# Tuning a nanobody against a helix-turn-helix protein

The starting design is a 113-residue nanobody that sits against a mostly helical surface of its target, a helix-turn-helix protein from Lactobacillales. All structures and binding effects described here are computed predictions rather than measurements.

Target sequence: MYSRLKGLRVMLGKKQDDFAELLGITKQAYSAKERGKTSFKDTEKIILADYIISYFPQETITTLFFEEVKTK

Starting nanobody: EVQLVESGGGVVQPGGSLRLSCVASRIIVSKHIMAWYRQTPGNQRDWLATILRTGLLFYADSVKGRFTVSRDNAKNTVYLQMNSLRPEDTALYYCRDFKYFYWGQGTLVTVSS

Predicted complex (target, then binder):
């Protein structure tokens, strides 16, 4: 589960459809990736990071995709 | 309000080249992800290429090596250089911004003998 990515998307007021369009994939495919059920491609990670960092400059590809928050 | 205006379309022979322009108003093209799409009648718009805020470029396999995206920040314009054009490249070409997710009006490219 990519909790930080989801949280930042929601903070921007963007739906999963919006991020799916950005990546050129279906909403269903995006939802599965955001939930961690399937993998993001490296190119998709780069695109999402570029988008998010323009609004949240403290974020990196590492914070978005490689630093999972374990919540209970 | 944001407007994206494509231009540079026309009729060209196979193997020819065209450069399309997308002039933006009320967004700064260098600060947002921009992309090119095309559409044939009765079909969905197909993604062609994306330019990131950082300038990194991504292309669909069907156009890689033939099409090049660039931008001119002083003119607030994104370009699509199309080389080695084929009849199957005939389509209405659109640019899109990913700040507000707008579409341009489109510019027609016809590749025919």

Numbering runs sequentially along each chain, without an antibody scheme, and residues belong to the nanobody unless marked as the target's.

In CDR1, I33 rests against target L22, D50 and Y51. In CDR2, L52 meets target I47 and D50, F58 covers target T43 and I47, and R53 forms a salt bridge with target D50. CDR3 supplies another salt bridge, from R96 to target E21, while F98 lies against target E21 and L22, and F101 against target K14 and D18.

Each design below is made from the best sequence so far, called the parent sequence, and compared with it.

## 1. L52->H + R96->D

With L52->H + R96->D, predicted binding is greatly reduced, and the nanobody cannot be placed reliably. Aspartate puts a negative charge where R96 paired with the negative target E21, and histidine brings a polar ring to the hydrophobic target I47. Either could be responsible.

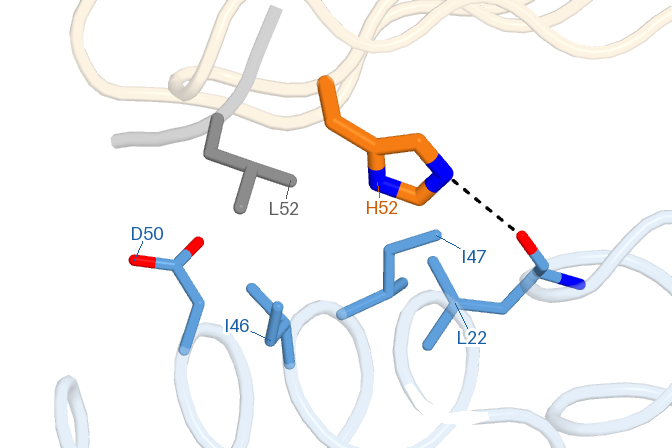
L52->H near target I47 and D50, with the old side chain in gray, the new one in orange and target residues in blue. Dashes in these pictures mark polar contacts in a single prediction; the text goes by what most predictions agree on, which may be fewer bonds.

## 2. L52->K + R53->L

The L52->K + R53->L design is a far poorer predicted binder, with no dependable pose. Leucine cannot form the salt bridge that R53 made with target D50. A positive charge at position 52 apparently does not compensate, perhaps because it sacrifices hydrophobic contact with target I47.

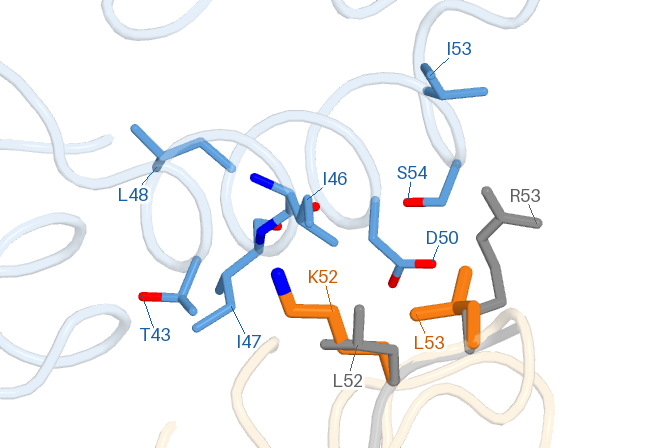
L52->K + R53->L laid onto the parent's pose, near target I47, D50 and S54.

## 3. L52->I

L52->I is expected to enhance affinity. Isoleucine touches target I47 and D50 just as leucine did, and framework residue W47 gains a contact with target G24. Branching closer to the backbone may seat the nanobody a little differently while keeping the site hydrophobic. This design becomes the parent sequence.

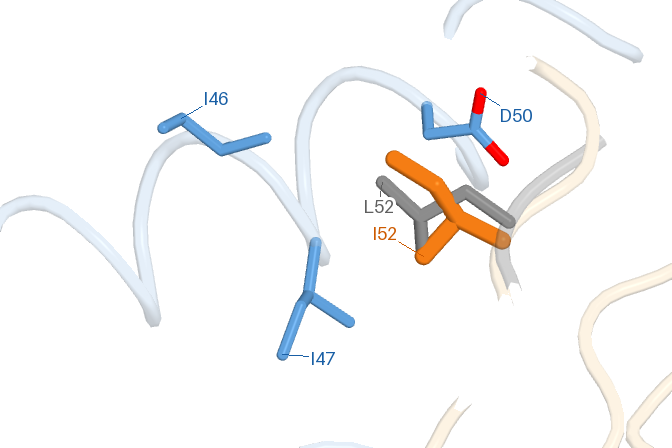
L52->I beside target I46, I47 and D50.

## 4. I33->L

The I33->L design is predicted to bind more weakly. Leucine still meets target D50 and Y51 but loses target L22. Since the two side chains are equal in size and similarly oily, shape is the likely cause: isoleucine seems better able to span this patch.

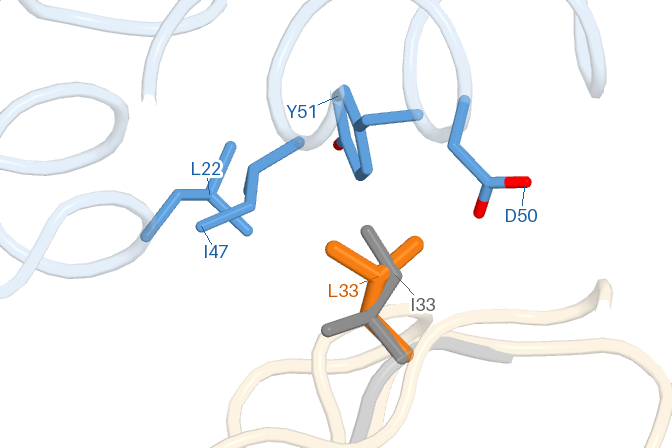
I33->L among target L22, D50 and Y51.

## 5. R96->H

R96->H makes the nanobody much less likely to bind, by the model, and no convincing complex emerges. Histidine is shorter than arginine and mostly uncharged at neutral pH, so it probably cannot sustain the salt bridge to target E21. As a lone mutation, it shows that position 96 matters in its own right.

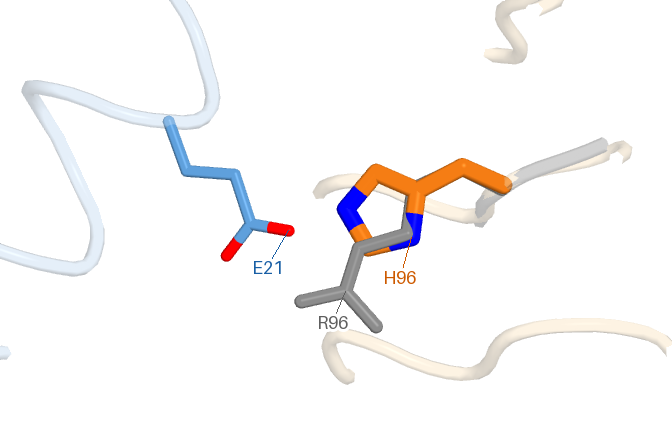
R96->H laid onto the parent's pose, beside target E21.

## 6. I33->V + R53->Y

Predicted binding is sharply reduced by I33->V + R53->Y, leaving the pose uncertain. Valine offers less surface to target L22, D50 and Y51, and tyrosine lacks the charge that paired R53 with target D50. This design alone cannot separate the two effects.

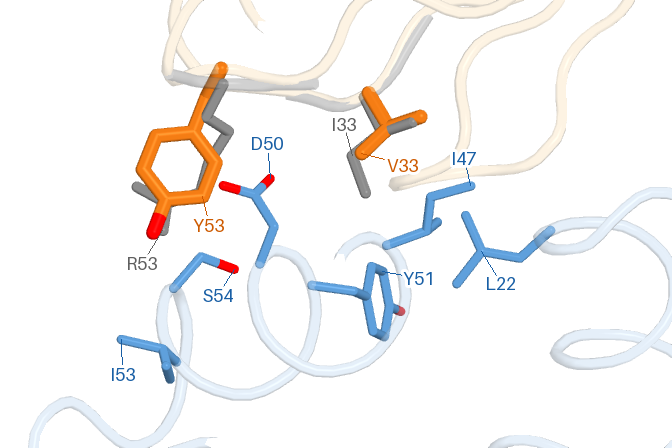
I33->V + R53->Y laid onto the parent's pose, near target L22, D50, Y51 and S54.

## 7. F98->Q + F101->Y

F98->Q + F101->Y is expected to reduce affinity greatly. In the parent, F98 lies against target E21 and L22, and F101 against target K14, D18 and Y51. A polar glutamine may be a poor partner for target L22, but without a trustworthy pose, the added hydroxyl at position 101 remains a suspect too.

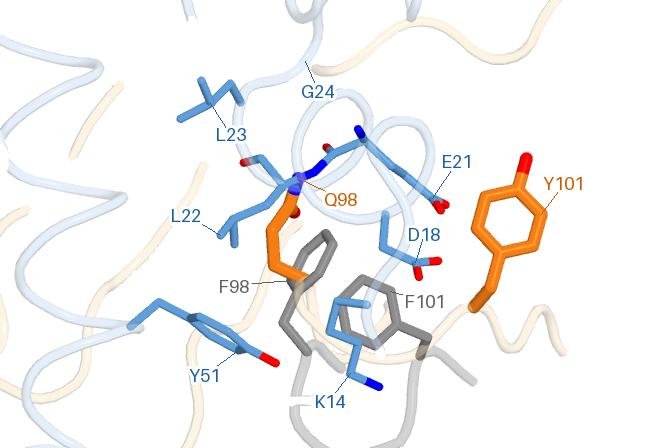
F98->Q + F101->Y laid onto the parent's pose, near target K14, D18, E21, L22 and Y51.

## 8. T54->V + F58->Y

The T54->V + F58->Y design is a poorer predicted binder. Where T54 only grazed target D50, V54 makes a backbone hydrogen bond to it. Y58 keeps target T43 and I47 but loses target I46. These mixed changes do not settle the cause, although a larger, more polar ring may fit this site less comfortably.

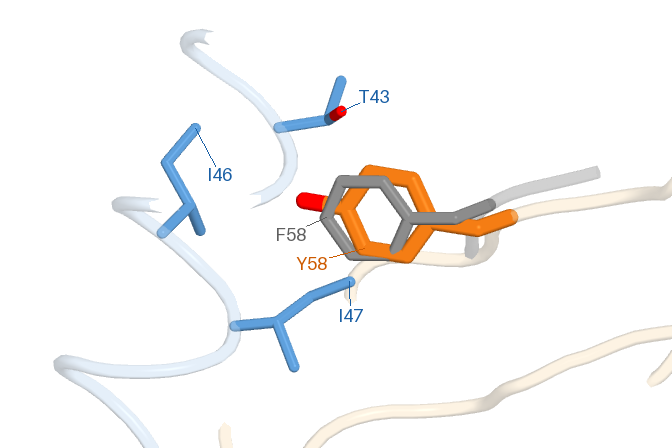
F58->Y beside target T43, I46 and I47.

## 9. I33->V + F101->Q

With I33->V + F101->Q, the nanobody is predicted to bind far more weakly and has no clear placement. Both original side chains touched target Y51. Shortening one and swapping the other's ring for an amide plausibly strips away hydrophobic packing around that tyrosine.

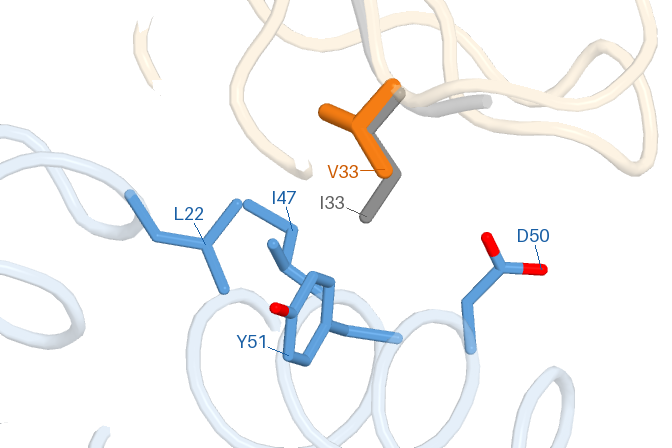
I33->V laid onto the parent's pose, among target L22, D50 and Y51.

## 10. R53->Y

R53->Y alone gives a much poorer predicted binder, whose pose is unresolved. R53 held target D50 through a salt bridge and hydrogen bonds involving both backbones, and leaned on target S54. A rigid, neutral ring probably cannot reproduce that arrangement. This mutation could account for design 6 without any help from I33->V.

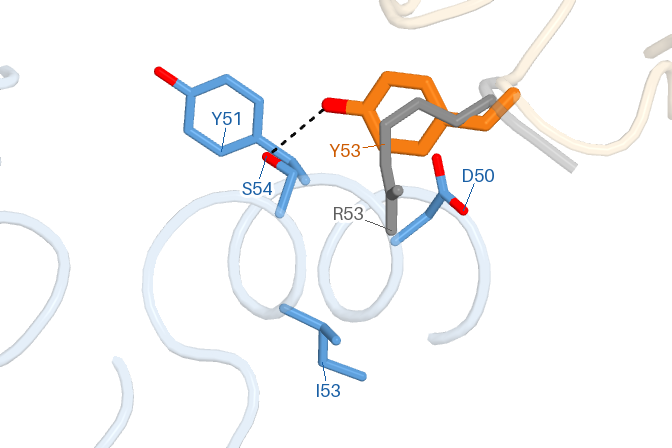
R53->Y near target D50, I53 and S54.

## 11. K31->N + F101->W

Predicted binding is improved by K31->N + F101->W. Tryptophan keeps the contacts with target K14, D18 and Y51 and adds a hydrogen bond to that tyrosine, something phenylalanine's side chain cannot offer. Position 31 has no consistent target contact before or after. W101 is therefore the likelier contributor, though neither mutation is tested alone. Both join I52 in the parent sequence.

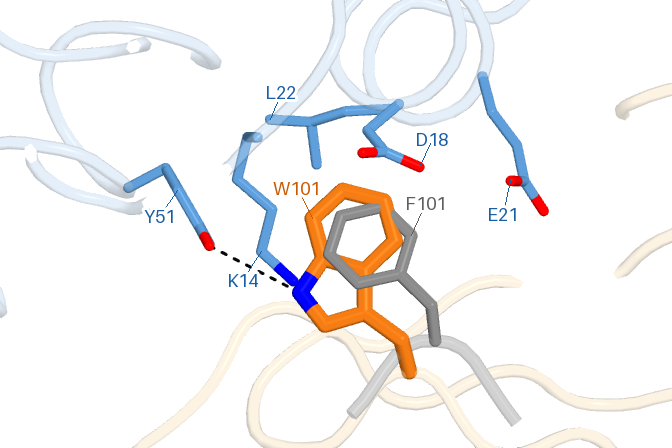
F101->W among target K14, D18, L22 and Y51.

## 12. F58->M + R96->Q

The model finds F58->M + R96->Q far less likely to bind and offers no firm pose. Glutamine can form hydrogen bonds but has no charge to pair with target E21. That loss may be enough, so the fit of a flexible methionine against target T43, I46 and I47 stays unknown.

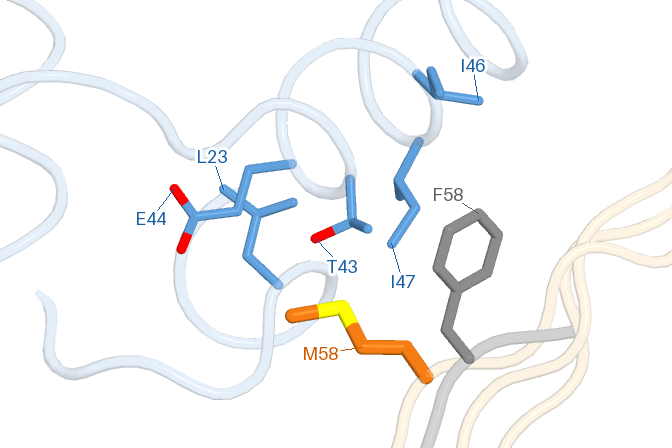
F58->M near target T43, I46 and I47.

## 13. R96->N + F98->L

R96->N + F98->L is expected to reduce affinity substantially. The nanobody adopts a different pose, in which N96 has no lasting target contact and residue 98 leaves target L22 for target T43, I46 and I47. The move suggests that the salt bridge to target E21, the aromatic ring, or both help hold CDR3 in place.

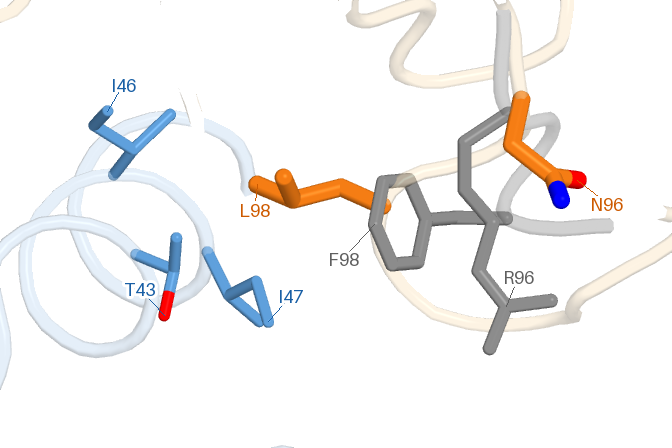
R96->N + F98->L near target T43, I46 and I47, with the parent laid onto the variant's pose.

## 14. I52->D + K99->L

The I52->D + K99->L design is predicted to bind much more weakly, and its position on the target is unclear. K99 only brushed target Y55, so suspicion falls mainly on the aspartate. It replaces a hydrophobic partner for target I47 and brings a like charge close to target D50.

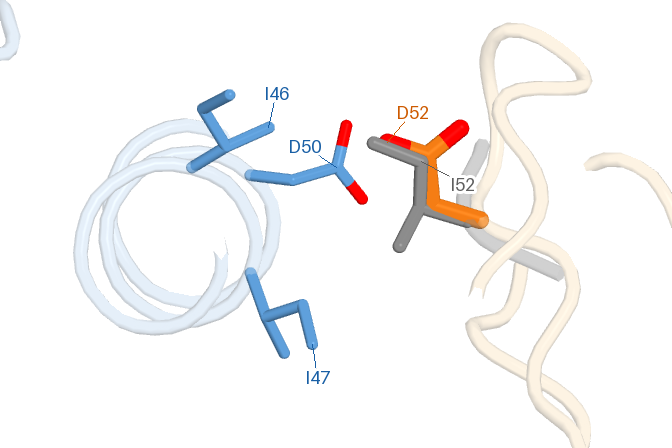
I52->D laid onto the parent's pose, beside target I46, I47 and D50.

## 15. F58->D + F98->W

Predicted binding is greatly reduced with F58->D + F98->W, and there is no reliable complex to inspect. Aspartate would be costly to bury against target I46 and I47, where F58 sat. Tryptophan may also be too bulky for the space F98 occupied beside target L22.

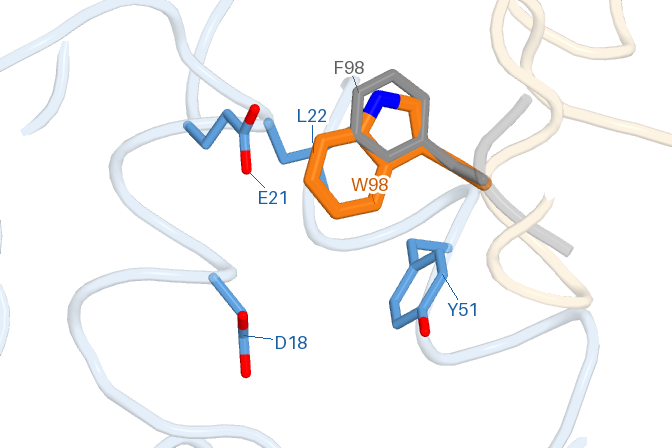
F98->W near target E21, L22 and Y51.

## 16. F98->M

F98->M yields a far poorer predicted binder. Methionine still touches target L22, and K99 gains contact with target Y55. However, I52 loses target I47, and W101 loses both its packing and its hydrogen bond with target Y51. The rigid F98 ring seems to brace the wider interface in a way that a flexible hydrophobic chain does not.

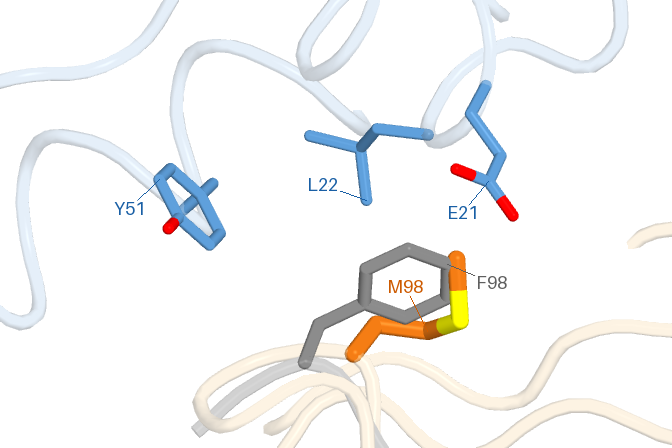
F98->M beside target E21, L22 and Y51.

## 17. T54->P + L56->Y

By the model, T54->P + L56->Y is much less likely to bind, with no well-defined pose. T54 and L56 only skimmed target D50 and I46, respectively, so lost contacts explain little. Proline may distort the CDR2 backbone, or tyrosine may crowd the edge of the interface.

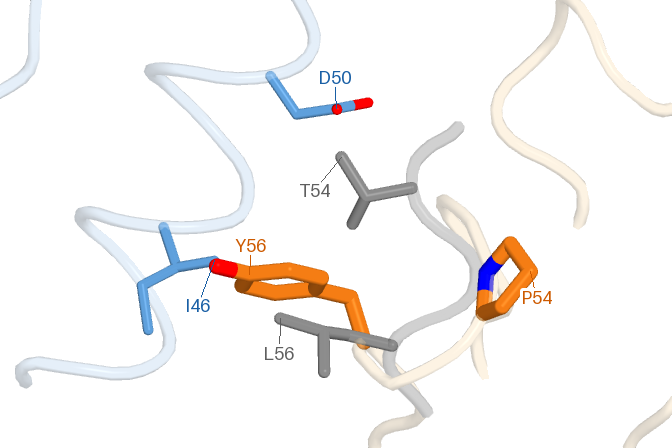
T54->P + L56->Y laid onto the parent's pose, near target I46 and D50.

## 18. T54->N + F58->V

The T54->N + F58->V design is predicted to bind more tightly. N54 makes no persistent target contact, and V58 keeps target T43 and I47 while giving up target I46. Elsewhere, T50 now meets target I47, F98 reaches target Y51, and W101 reaches target L22.

The smaller valine may let the nanobody settle closer, though asparagine could also contribute by shaping the loop. Design 8 lost target I46 too, so that contact appears dispensable. Both mutations enter the parent sequence.

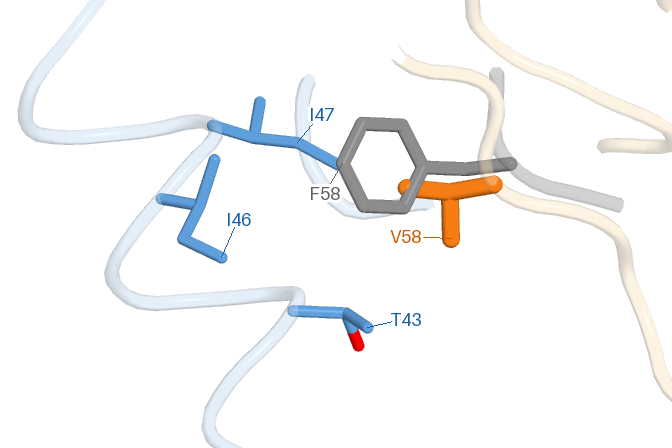
F58->V beside target T43, I46 and I47.

## 19. R96->K + W101->S

R96->K + W101->S is expected to reduce affinity sharply. Lysine preserves the salt bridge to target E21, but serine scarcely reaches target K14 and gives up tryptophan's contacts with target D18, L22 and Y51. T50 also loses target I47. New contacts from F98 to target E21 and from K99 to target Y55, including a backbone hydrogen bond, do not compensate. The missing ring is the likelier cause, although lysine is not tested separately.

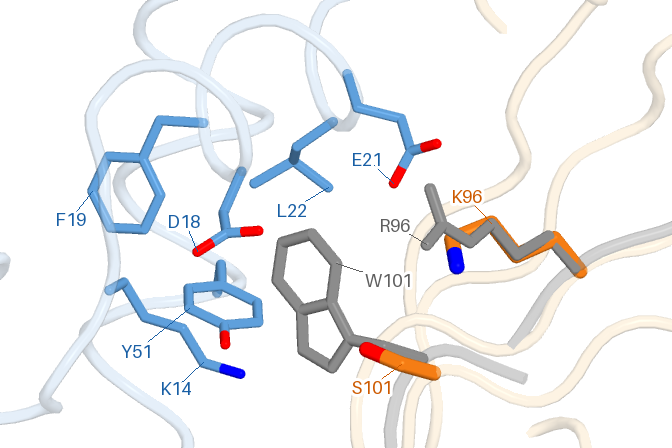
R96->K + W101->S near target K14, D18, E21, L22 and Y51.

## What this target wants from a binder

Design 18 is the best overall and a far better predicted binder than the start, with an interface modelled at moderate confidence. It carries K31->N + L52->I + T54->N + F58->V + F101->W.

Final nanobody: EVQLVESGGGVVQPGGSLRLSCVASRIIVSNHIMAWYRQTPGNQRDWLATIIRNGLLVYADSVKGRFTVSRDNAKNTVYLQMNSLRPEDTALYYCRDFKYWYWGQGTLVTVSS

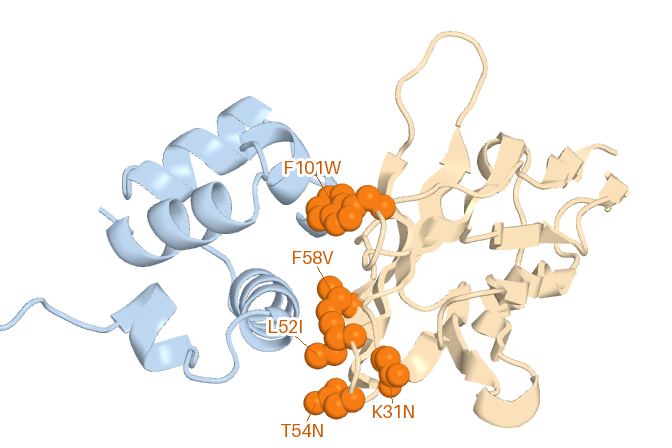
The whole final complex, with the target in pale blue, the nanobody in pale orange and side chains that differ from the start as orange spheres.

The predictions favor positive partners for two acidic residues: R53 for target D50 and R96 for target E21. Every design that removes either charge is a far poorer predicted binder. Whether lysine can serve at position 96 remains open.

Around target L22 and Y51, they favor hydrophobic side chains of particular shapes: isoleucine at 33, phenylalanine at 98 and a large aromatic at 101, where tryptophan also covers target K14 and D18 and hydrogen bonds to target Y51. Around target I47, the preferred set is T50, isoleucine at 52 and a compact valine at 58, the last tested only alongside N54. The framework contributes as well, with Y37 hydrogen bonding to the backbone of target E21 and W47 resting on target G24.

The predictions argue against charged residues at 52 or 58, polar non-aromatic residues at 98 or 101, and proline at 54 together with tyrosine at 56, though all of that evidence comes from paired mutations. Even the conservative I33->L and F98->M reduce predicted binding, so on this surface a side chain needs a matching shape as well as suitable chemistry.